# Designing a minibinder against a VOC domain-containing protein

The target is a VOC domain-containing protein from Phyllobacteriaceae, or possibly one domain of it.

Target sequence: MHIQFAELPVFDQDRAKAFYTRHFACKVTADEKMGDSGWRWIELKFPDAVTNLHFVRRADDTPGAEPVLVLVDDDVEATIAALKAGGVEIITEPQEAPWQPGRTVAEFRDSEGNRMVIGSQ

Starting binder sequence: MTLREVFERFVSLGLADEREKRVLETYLRRYERLAREGKAEEAERVRRAFNNAQMLAWAKARARAEQ

In silico complex, binder last:
């Protein structure tokens, strides 16, 4: 048993698709029309992940201040450095977690204004 | 550090609201029980869930502090 997808609120599906494929090497596993609204069913897969990322229409006019997802990564410092070099806003530079020696945590903002948290295992 | 020591430090730093504390403690008690029962793989899955819930709580606390 596994979670098939996690939902990420977006304003612009094409912008979000480009952001995650460009910066995280995600593969597009689904991109299908849904009815006549122009909204599509999009799923992306991070390398080696079981759970897909799925875009949902953001319900309000502004990004929420709170994080929506947690990313786990083998080398948080390298990932954040690459995001920064690619022009991505870094909210919190990589740092040791205050509650656990040896664990690295960081935060970035995605193309849709979401606060994203990433940490080592 | 034991997972209980990690939990206690996280709470002492003010990083969890009351609901988050209950969630984290529920995972912690399950972890401790599974570890005592020798169910190492199940215990490790619970430890990972606990760790991820902590990261989410930490990021929420930071977002609230910025408002």
């Amino acid at each position: 048993m596994h979670i098939q997808f996690a939902e990420l609120p977006v304003f612009d599906q094409d912008r979000a698709k480009a952001f995650y494929t460009r910066h995280f090497a995600c593969k597009v596993t689904a991109d299908e029309k849904m009815g006549d609204s122009g909204w599509r069913w999009i799923e992306l897969k991070f390398p080696d992940a079981v759970t897909n990322l799925h875009f949902v229409r953001r319900a309000d006019d502004t990004p929420g201040a709170e994080p929506v997802l947690v990313l786990v990564d083998d080398d948080v410092e390298a990932t954040i450095a690459a995001l920064k070099a690619g022009g991505v806003e870094i909210i919190t530079e990589p740092q040791e977690a205050p509650w656990q020696p040896g664990r690295t945590v960081a935060e970035f903002r995605d193309s849709e204004g979401n606060r994203m948290v990433i940490g080592s295992q | 550090m034991t997972l209980r020591e990690v939990f206690e430090r996280f709470v002492s730093l003010g990083l969890a609201d009351e609901r988050e504390k209950r969630v984290l403690e529920t995972y912690l008690r399950r972890y401790e029980r599974l570890a005592r029962e020798g169910k190492a793989e199940e215990a490790e899955r619970v430890r990972r869930a606990f760790n991820n819930a902590q990261m989410l709580a930490w990021a929420k606390a930071r977002a609230r502090a910025e408002q």

All structures and binding outcomes described here are computed rather than measured.

## Variant 1

What happens when the starting binder takes L3V, F10H, S12A and L56Y? F10, in helix 1, rests against target W99, and L56, in helix 3, against target P67 and V70. L3 and S12 make no lasting contact.

The variant outperforms the start in silico and becomes the working design. H10 and Y56 keep the same partners, while binder K60 loses touch with target E66. Rings with polar groups may suit these sites, but the contacts do not explain the gain.

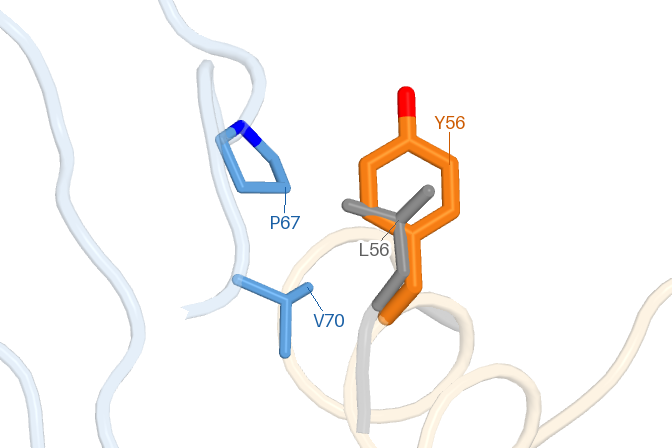
L56Y beside target P67 and V70, with the old side chain gray, the new one orange and target residues blue. Each close-up shows one of several predicted models, with close polar atoms joined by dashes; the discussion ignores those that don't recur across predictions.

## Variant 2

Binder V6, in helix 1, touches target Q100, while N52, in helix 3, only grazes target V70, V72 and R103. How do V6I and N52V fare?

The pair scores above the working design and is carried forward. I6 still meets target Q100 and V52 settles against target V70, though binder A59 loses contact with target V117. Trading a loosely placed amide for a small hydrophobic group plausibly suits V70, but either substitution could be responsible.

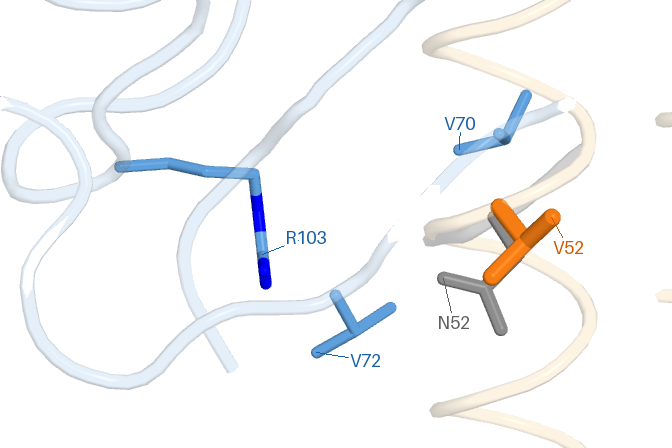
N52V with target V70, V72 and R103.

## Variant 3

What follows from T26G and Y56R? T26, in helix 2, has no stable target partner, and Y56 lies against target P67 and V70.

The result is a better predicted binder, and both substitutions are kept. R56 still touches target P67 and hydrogen-bonds to the backbone of P67 and V68. Binder M55 also gains contact with target R103, and binder K60 with target E66. Arginine's long, donor-rich side chain probably helps by reaching backbone carbonyls, although its effect is not separated from that of T26G.

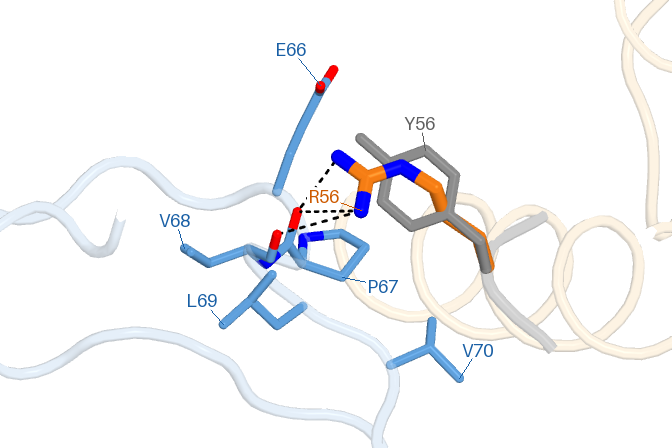
Y56R alongside the target stretch from E66 to V70.

## Variant 4

Binder M1 touches target P101, L13 meets target P98 and W99, and R48 brushes target Q121. W58, in helix 3, sits among target T92, W99, V105 and E107. What do M1L, L13A, R48T and W58S do?

Together they are predicted to be very harmful, and the working design stands. The variant cannot be placed reliably on the target, so its contacts are unknown. Shrinking W58 and L13 likely removes much of the nonpolar surface around target W99.

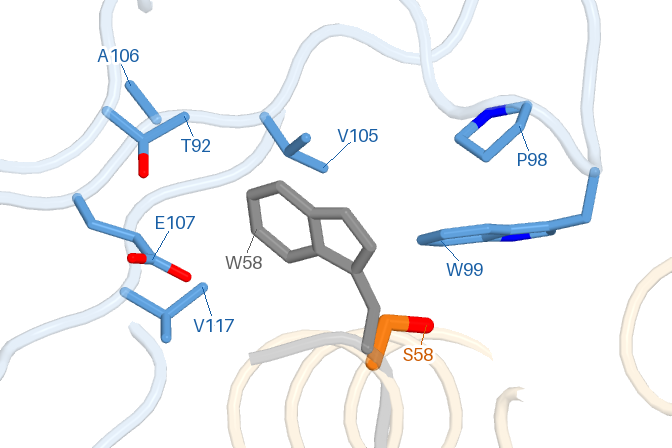
W58S amid target residues including T92, W99, V105 and E107.

## Variant 5

How does the binder respond to I6F and V52Y, which put aromatic rings where I6 touches target Q100 and V52 touches target V70?

It scores far below the working design, and neither substitution is kept. F6 reaches target W99 as well as Q100, Y52 stays on target V70, and binder W58 adds target P98. These extra contacts do not account for the drop. One or both rings may be too bulky to sit comfortably.

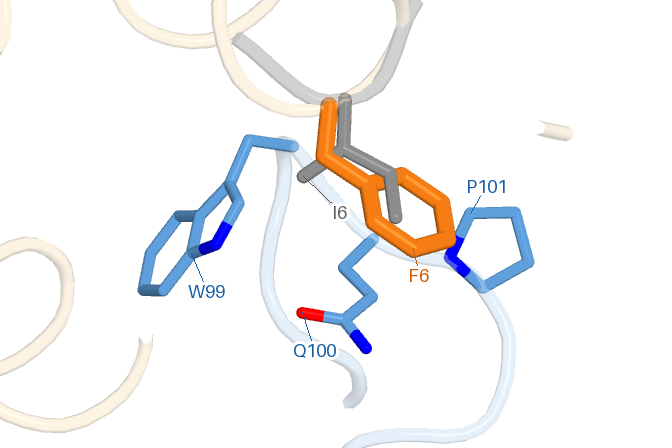
I6F near target W99, Q100 and P101.

## Variant 6

Binder R62, in helix 3, hydrogen-bonds to target T92 and forms a salt bridge with target E107, while A63 touches target R115. M1 meets target P101, and W58 contacts target T92, W99, V105 and E107. What is the effect of M1F, W58V, R62H and A63E?

This is a much poorer predicted binder and is set aside. No dependable bound structure emerges. Valine cannot cover the area of a tryptophan, and histidine is shorter than arginine and mostly neutral, so both packing and charge pairing probably suffer.

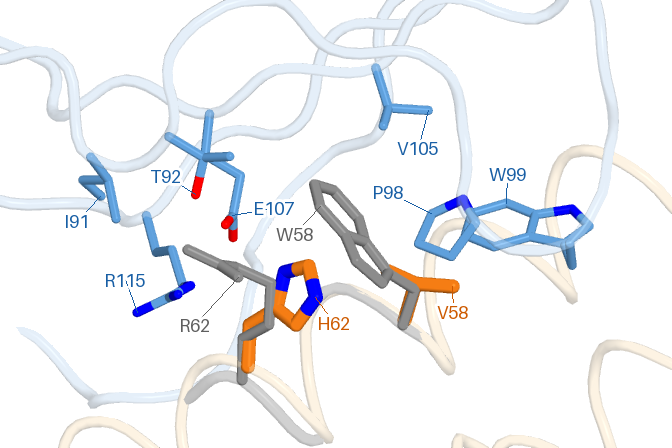
W58V and R62H laid onto the earlier design's pose, near target T92, W99, V105, E107 and R115.

## Variant 7

What if I6V, H10F, V52N and R56L restore four starting residues? At present I6, H10 and V52 touch target Q100, W99 and V70 respectively, and R56 bonds to the backbone of target P67 and V68.

The variant underperforms heavily in silico and is dropped. V6 and F10 keep the same partners, but N52 only skims target V70 and V72. L56 rests on target P67 and V70 without hydrogen bonds. The losses at binder positions 52 and 56 are a likely cause, consistent with variants 2 and 3.

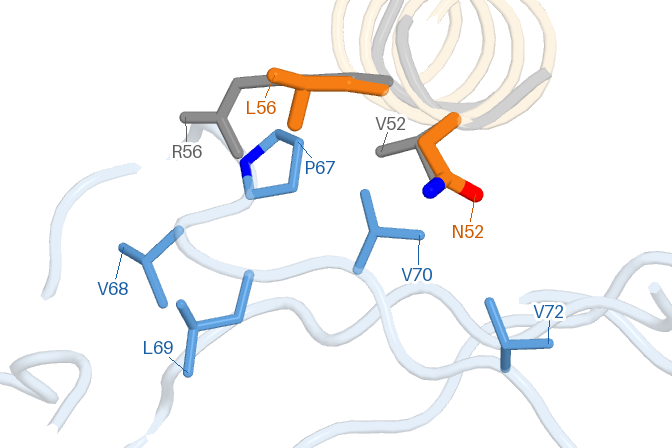
R56L and V52N with target P67, V68, L69, V70 and V72.

## Variant 8

In helix 3, M55 nestles among target V70, W99, R103, V105 and G119, and A59 touches target P67. How do M55R and A59K turn out?

They are predicted to be strongly harmful and are not adopted. The binding geometry is too uncertain to assign contacts. Both substitutions bring long, positively charged side chains to a largely nonpolar surface, where shedding water is probably costly. Target R103 may also repel the new arginine.

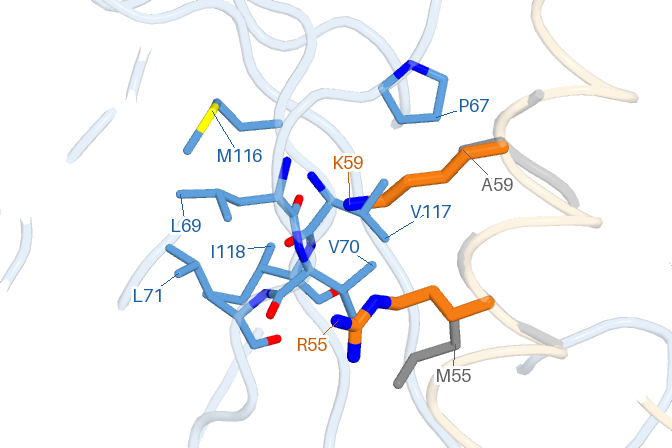
M55R and A59K overlaid on the earlier design's pose, with target residues including P67, L69, V70 and V117.

## Variant 9

What comes of A59L and Q67R? Binder A59 sits against target P67, while the binder's terminal Q67 hardly reaches target A65.

The variant scores far below the working design, which is retained. It has no trustworthy placement on the target. Since the binder's end is so lightly involved, crowding by leucine at position 59 seems the likelier cause, though the pair does not isolate it.

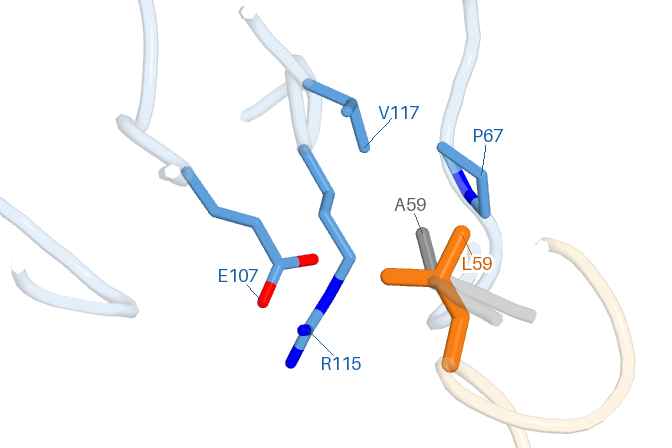
A59L facing target P67, E107, R115 and V117.

## Variant 10

Binder L15, in the loop after helix 1, touches target W99. W58 shares that partner and also meets target T92, V105 and E107. Where do L15I and W58R leave the design?

They make it a far poorer predicted binder, and both are discarded. How it would dock is unclear. Arginine is large but lacks tryptophan's broad hydrophobic face, which suggests that size alone is not enough at position 58.

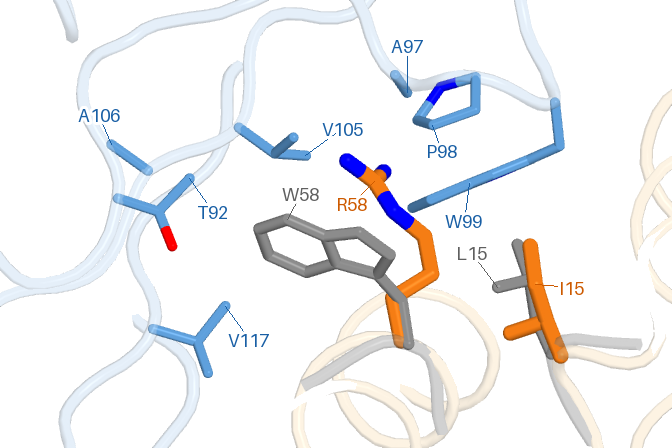
W58R and L15I placed on the earlier design's pose, near target T92, P98, W99 and V105.

## Variant 11

How do R56Y and A59V perform, given that R56 bonds to the backbone of target P67 and V68, and A59 touches target P67?

The pair underperforms by a wide margin in silico and is not kept. Y56 lies on target P67 and V70 without the backbone bonds, and V59 contacts target P67, E107, R115 and V117. Binder N51 gains a hydrogen bond to the backbone of target S120, while binder M55 loses target R103. The missing arginine bonds may matter, and valine may nudge helix 3 out of position.

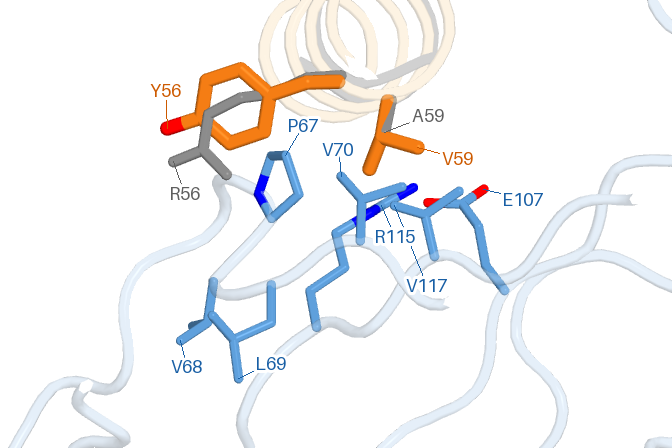
A59V and R56Y with target P67 to V70, E107, R115 and V117.

## Variant 12

Binder M55 contacts target V70, W99, R103, V105 and G119, and R56 reaches the target backbone at P67 and V68. What happens with M55R and R56S?

The combination is predicted to be very harmful, so the working design is unchanged. No reliable complex is obtained. Although net charge is preserved, the arginine now probably faces a mostly hydrophobic patch, and serine is likely too short to make the backbone bonds.

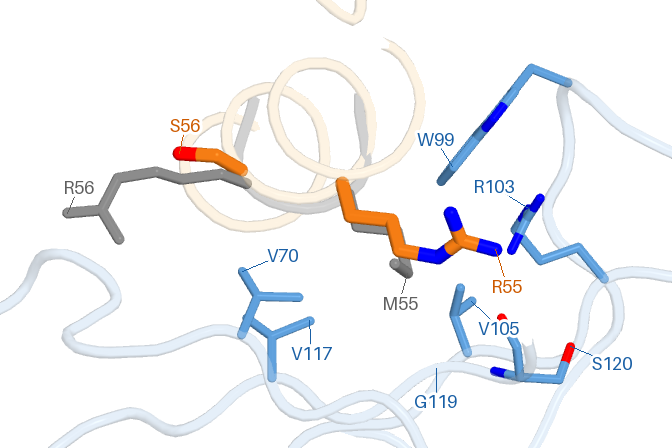
M55R and R56S superposed on the earlier design's pose, near target V70, W99, R103, V105 and G119.

## Variant 13

What do M1W, N51Q, R62E and A63T bring? M1 touches target P101, N51 hydrogen-bonds to target R103, and A63 meets target R115. R62 engages target T92 and E107, close to the like charge of R115.

The variant scores far below the working design and is rejected. Its contacts cannot be assigned with confidence. Glutamate at position 62 might complement target R115, but it would also replace attraction to target E107 with repulsion. That reversal is a plausible cause, though the other substitutions may contribute.

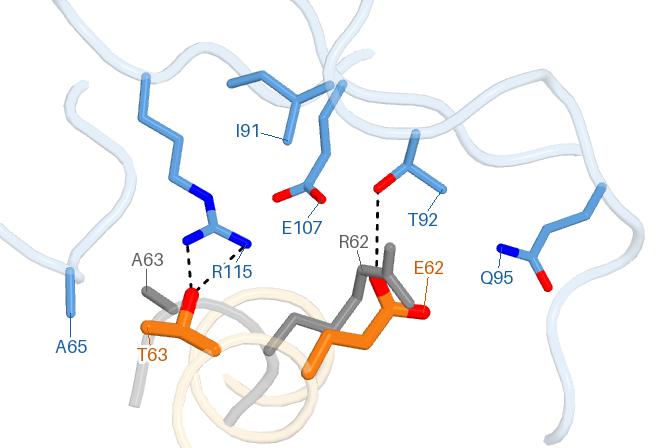
R62E and A63T near target residues including A65, T92, E107 and R115.

## Variant 14

Binder Y27, in helix 2, makes no persistent contact with the target. What does Y27K do on its own?

It is predicted to be helpful and joins the working design. K27 has no regular target partner either, so the contacts offer no explanation. Lysine may simply suit this part of the binder's helix, or act through overall charge.

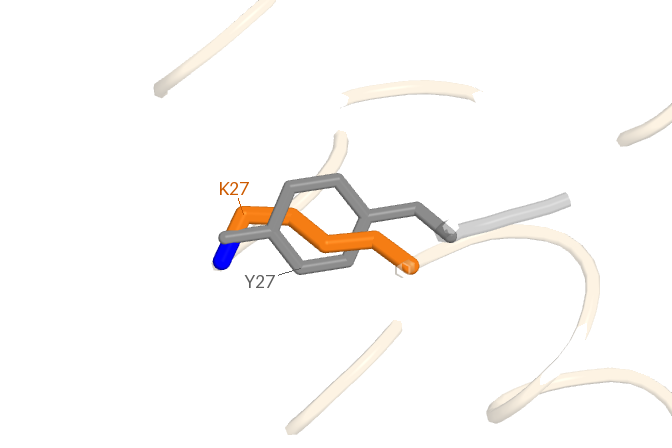
Y27K, with no target residue near enough to draw.

## Variant 15

Two alanines in helix 3, A59 and A63, touch target P67 and R115 respectively. How does the design fare with A59L and A63G?

It underperforms severely in silico, and both alanines stay. No convincing bound arrangement is found. As in variant 9, leucine may overfill the space at position 59, while glycine could loosen the helix and removes the methyl group beside target R115.

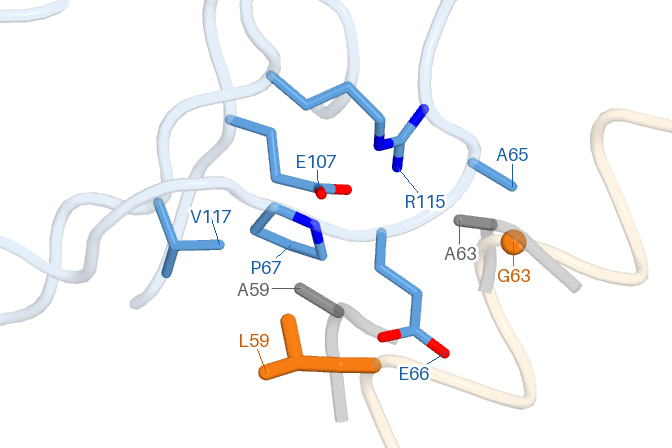
A59L and A63G with target A65, E66, P67, E107, R115 and V117.

## Variant 16

What results from R19G, Q54L, R56M and A63V? R19, in helix 2, has no lasting target contact. In helix 3, Q54 hydrogen-bonds to target W99, R56 bonds to the backbone of target P67 and V68 while touching V70, and A63 meets target R115.

The variant is a poorer predicted binder and is not carried forward. L54 still touches target W99, M56 lies along target P67, L69 and V70, and V63 adds target A65. Binder M55 loses target R103. The hydrogen bonds from positions 54 and 56 are gone, and nonpolar contact apparently does not make up for them.

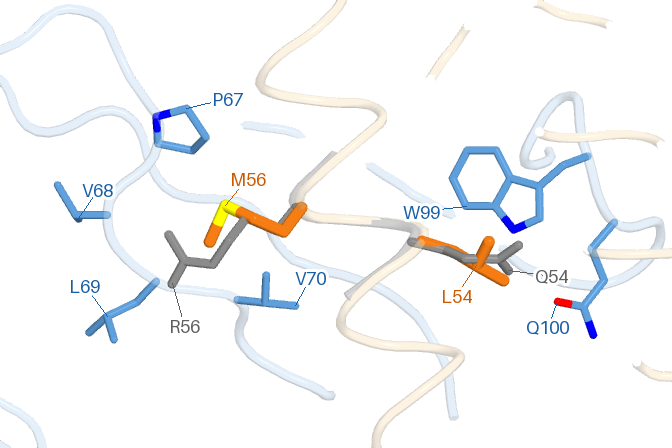
R56M and Q54L with target P67 to V70, W99 and Q100.

## Variant 17

Binder N51 rests against target R103, and R62 has a hydrogen bond to target T92 and a salt bridge to target E107. What is the effect of N51L and R62L?

The pair scores far below the working design and is left out. L51 still touches target R103, but L62 scarcely reaches target T92, E107 or R115. Binder W58 gains target A106, while binder R56 loses its bond to target V68. Losing the polar links of R62 is the likeliest explanation, in line with variants 6 and 13.

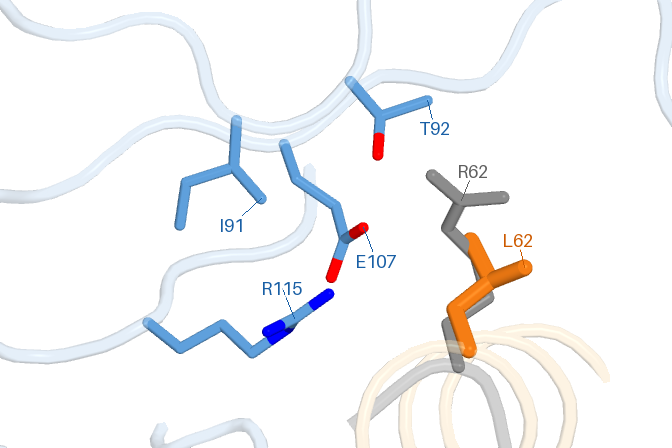
R62L with target I91, T92, E107 and R115.

## What the predictions favor

The best design is variant 14, a far better predicted binder than the start. It carries L3V, V6I, F10H, S12A, T26G, Y27K, N52V and L56R.

Final binder sequence: MTVREIFERHVALGLADEREKRVLEGKLRRYERLAREGKAEEAERVRRAFNVAQMRAWAKARARAEQ

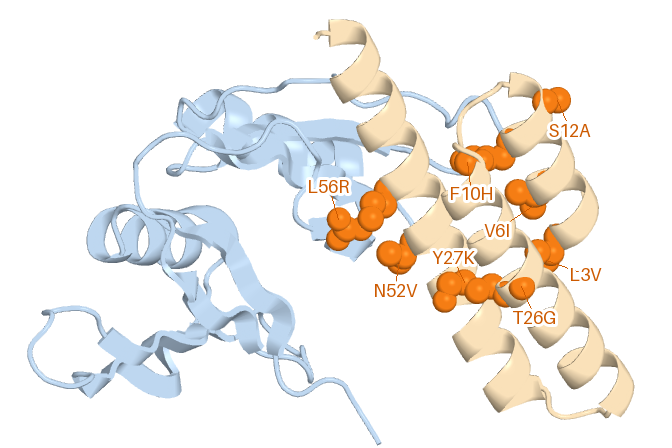
The whole final complex, with the target pale blue, the binder pale orange and side chains that differ from the start as orange spheres.

Most substitutions come in groups, so preferences at individual positions are largely inferred. Only Y27K is tested alone, and its predicted benefit comes without a steady target contact.

Binder helix 3 carries most of the modelled interface. The predictions favor a hydrophobic center, with M55 and W58 against target W99 and V105, flanked by a compact V52 on target V70 and a small A59 on target P67. Around it they favor polar side chains with specific partners: Q54 for target W99, R56 for the backbone of target P67 and V68, and R62 for target T92 and E107. Binder E66 also pairs with target R115, though it is never varied.

Helix 1 and the following loop enclose the target's P98 to Q100 segment through binder I6, R9, H10, L13 and L15. A medium-sized aliphatic residue appears to suit position 6.

The predictions argue against shrinking W58, putting charge at binder positions 55 or 58, enlarging A59, placing aromatic rings at both 6 and 52, and giving up either arginine at 56 or 62. They favor side chains that fit the available space and keep their polar partners, even over ones that touch more of the target.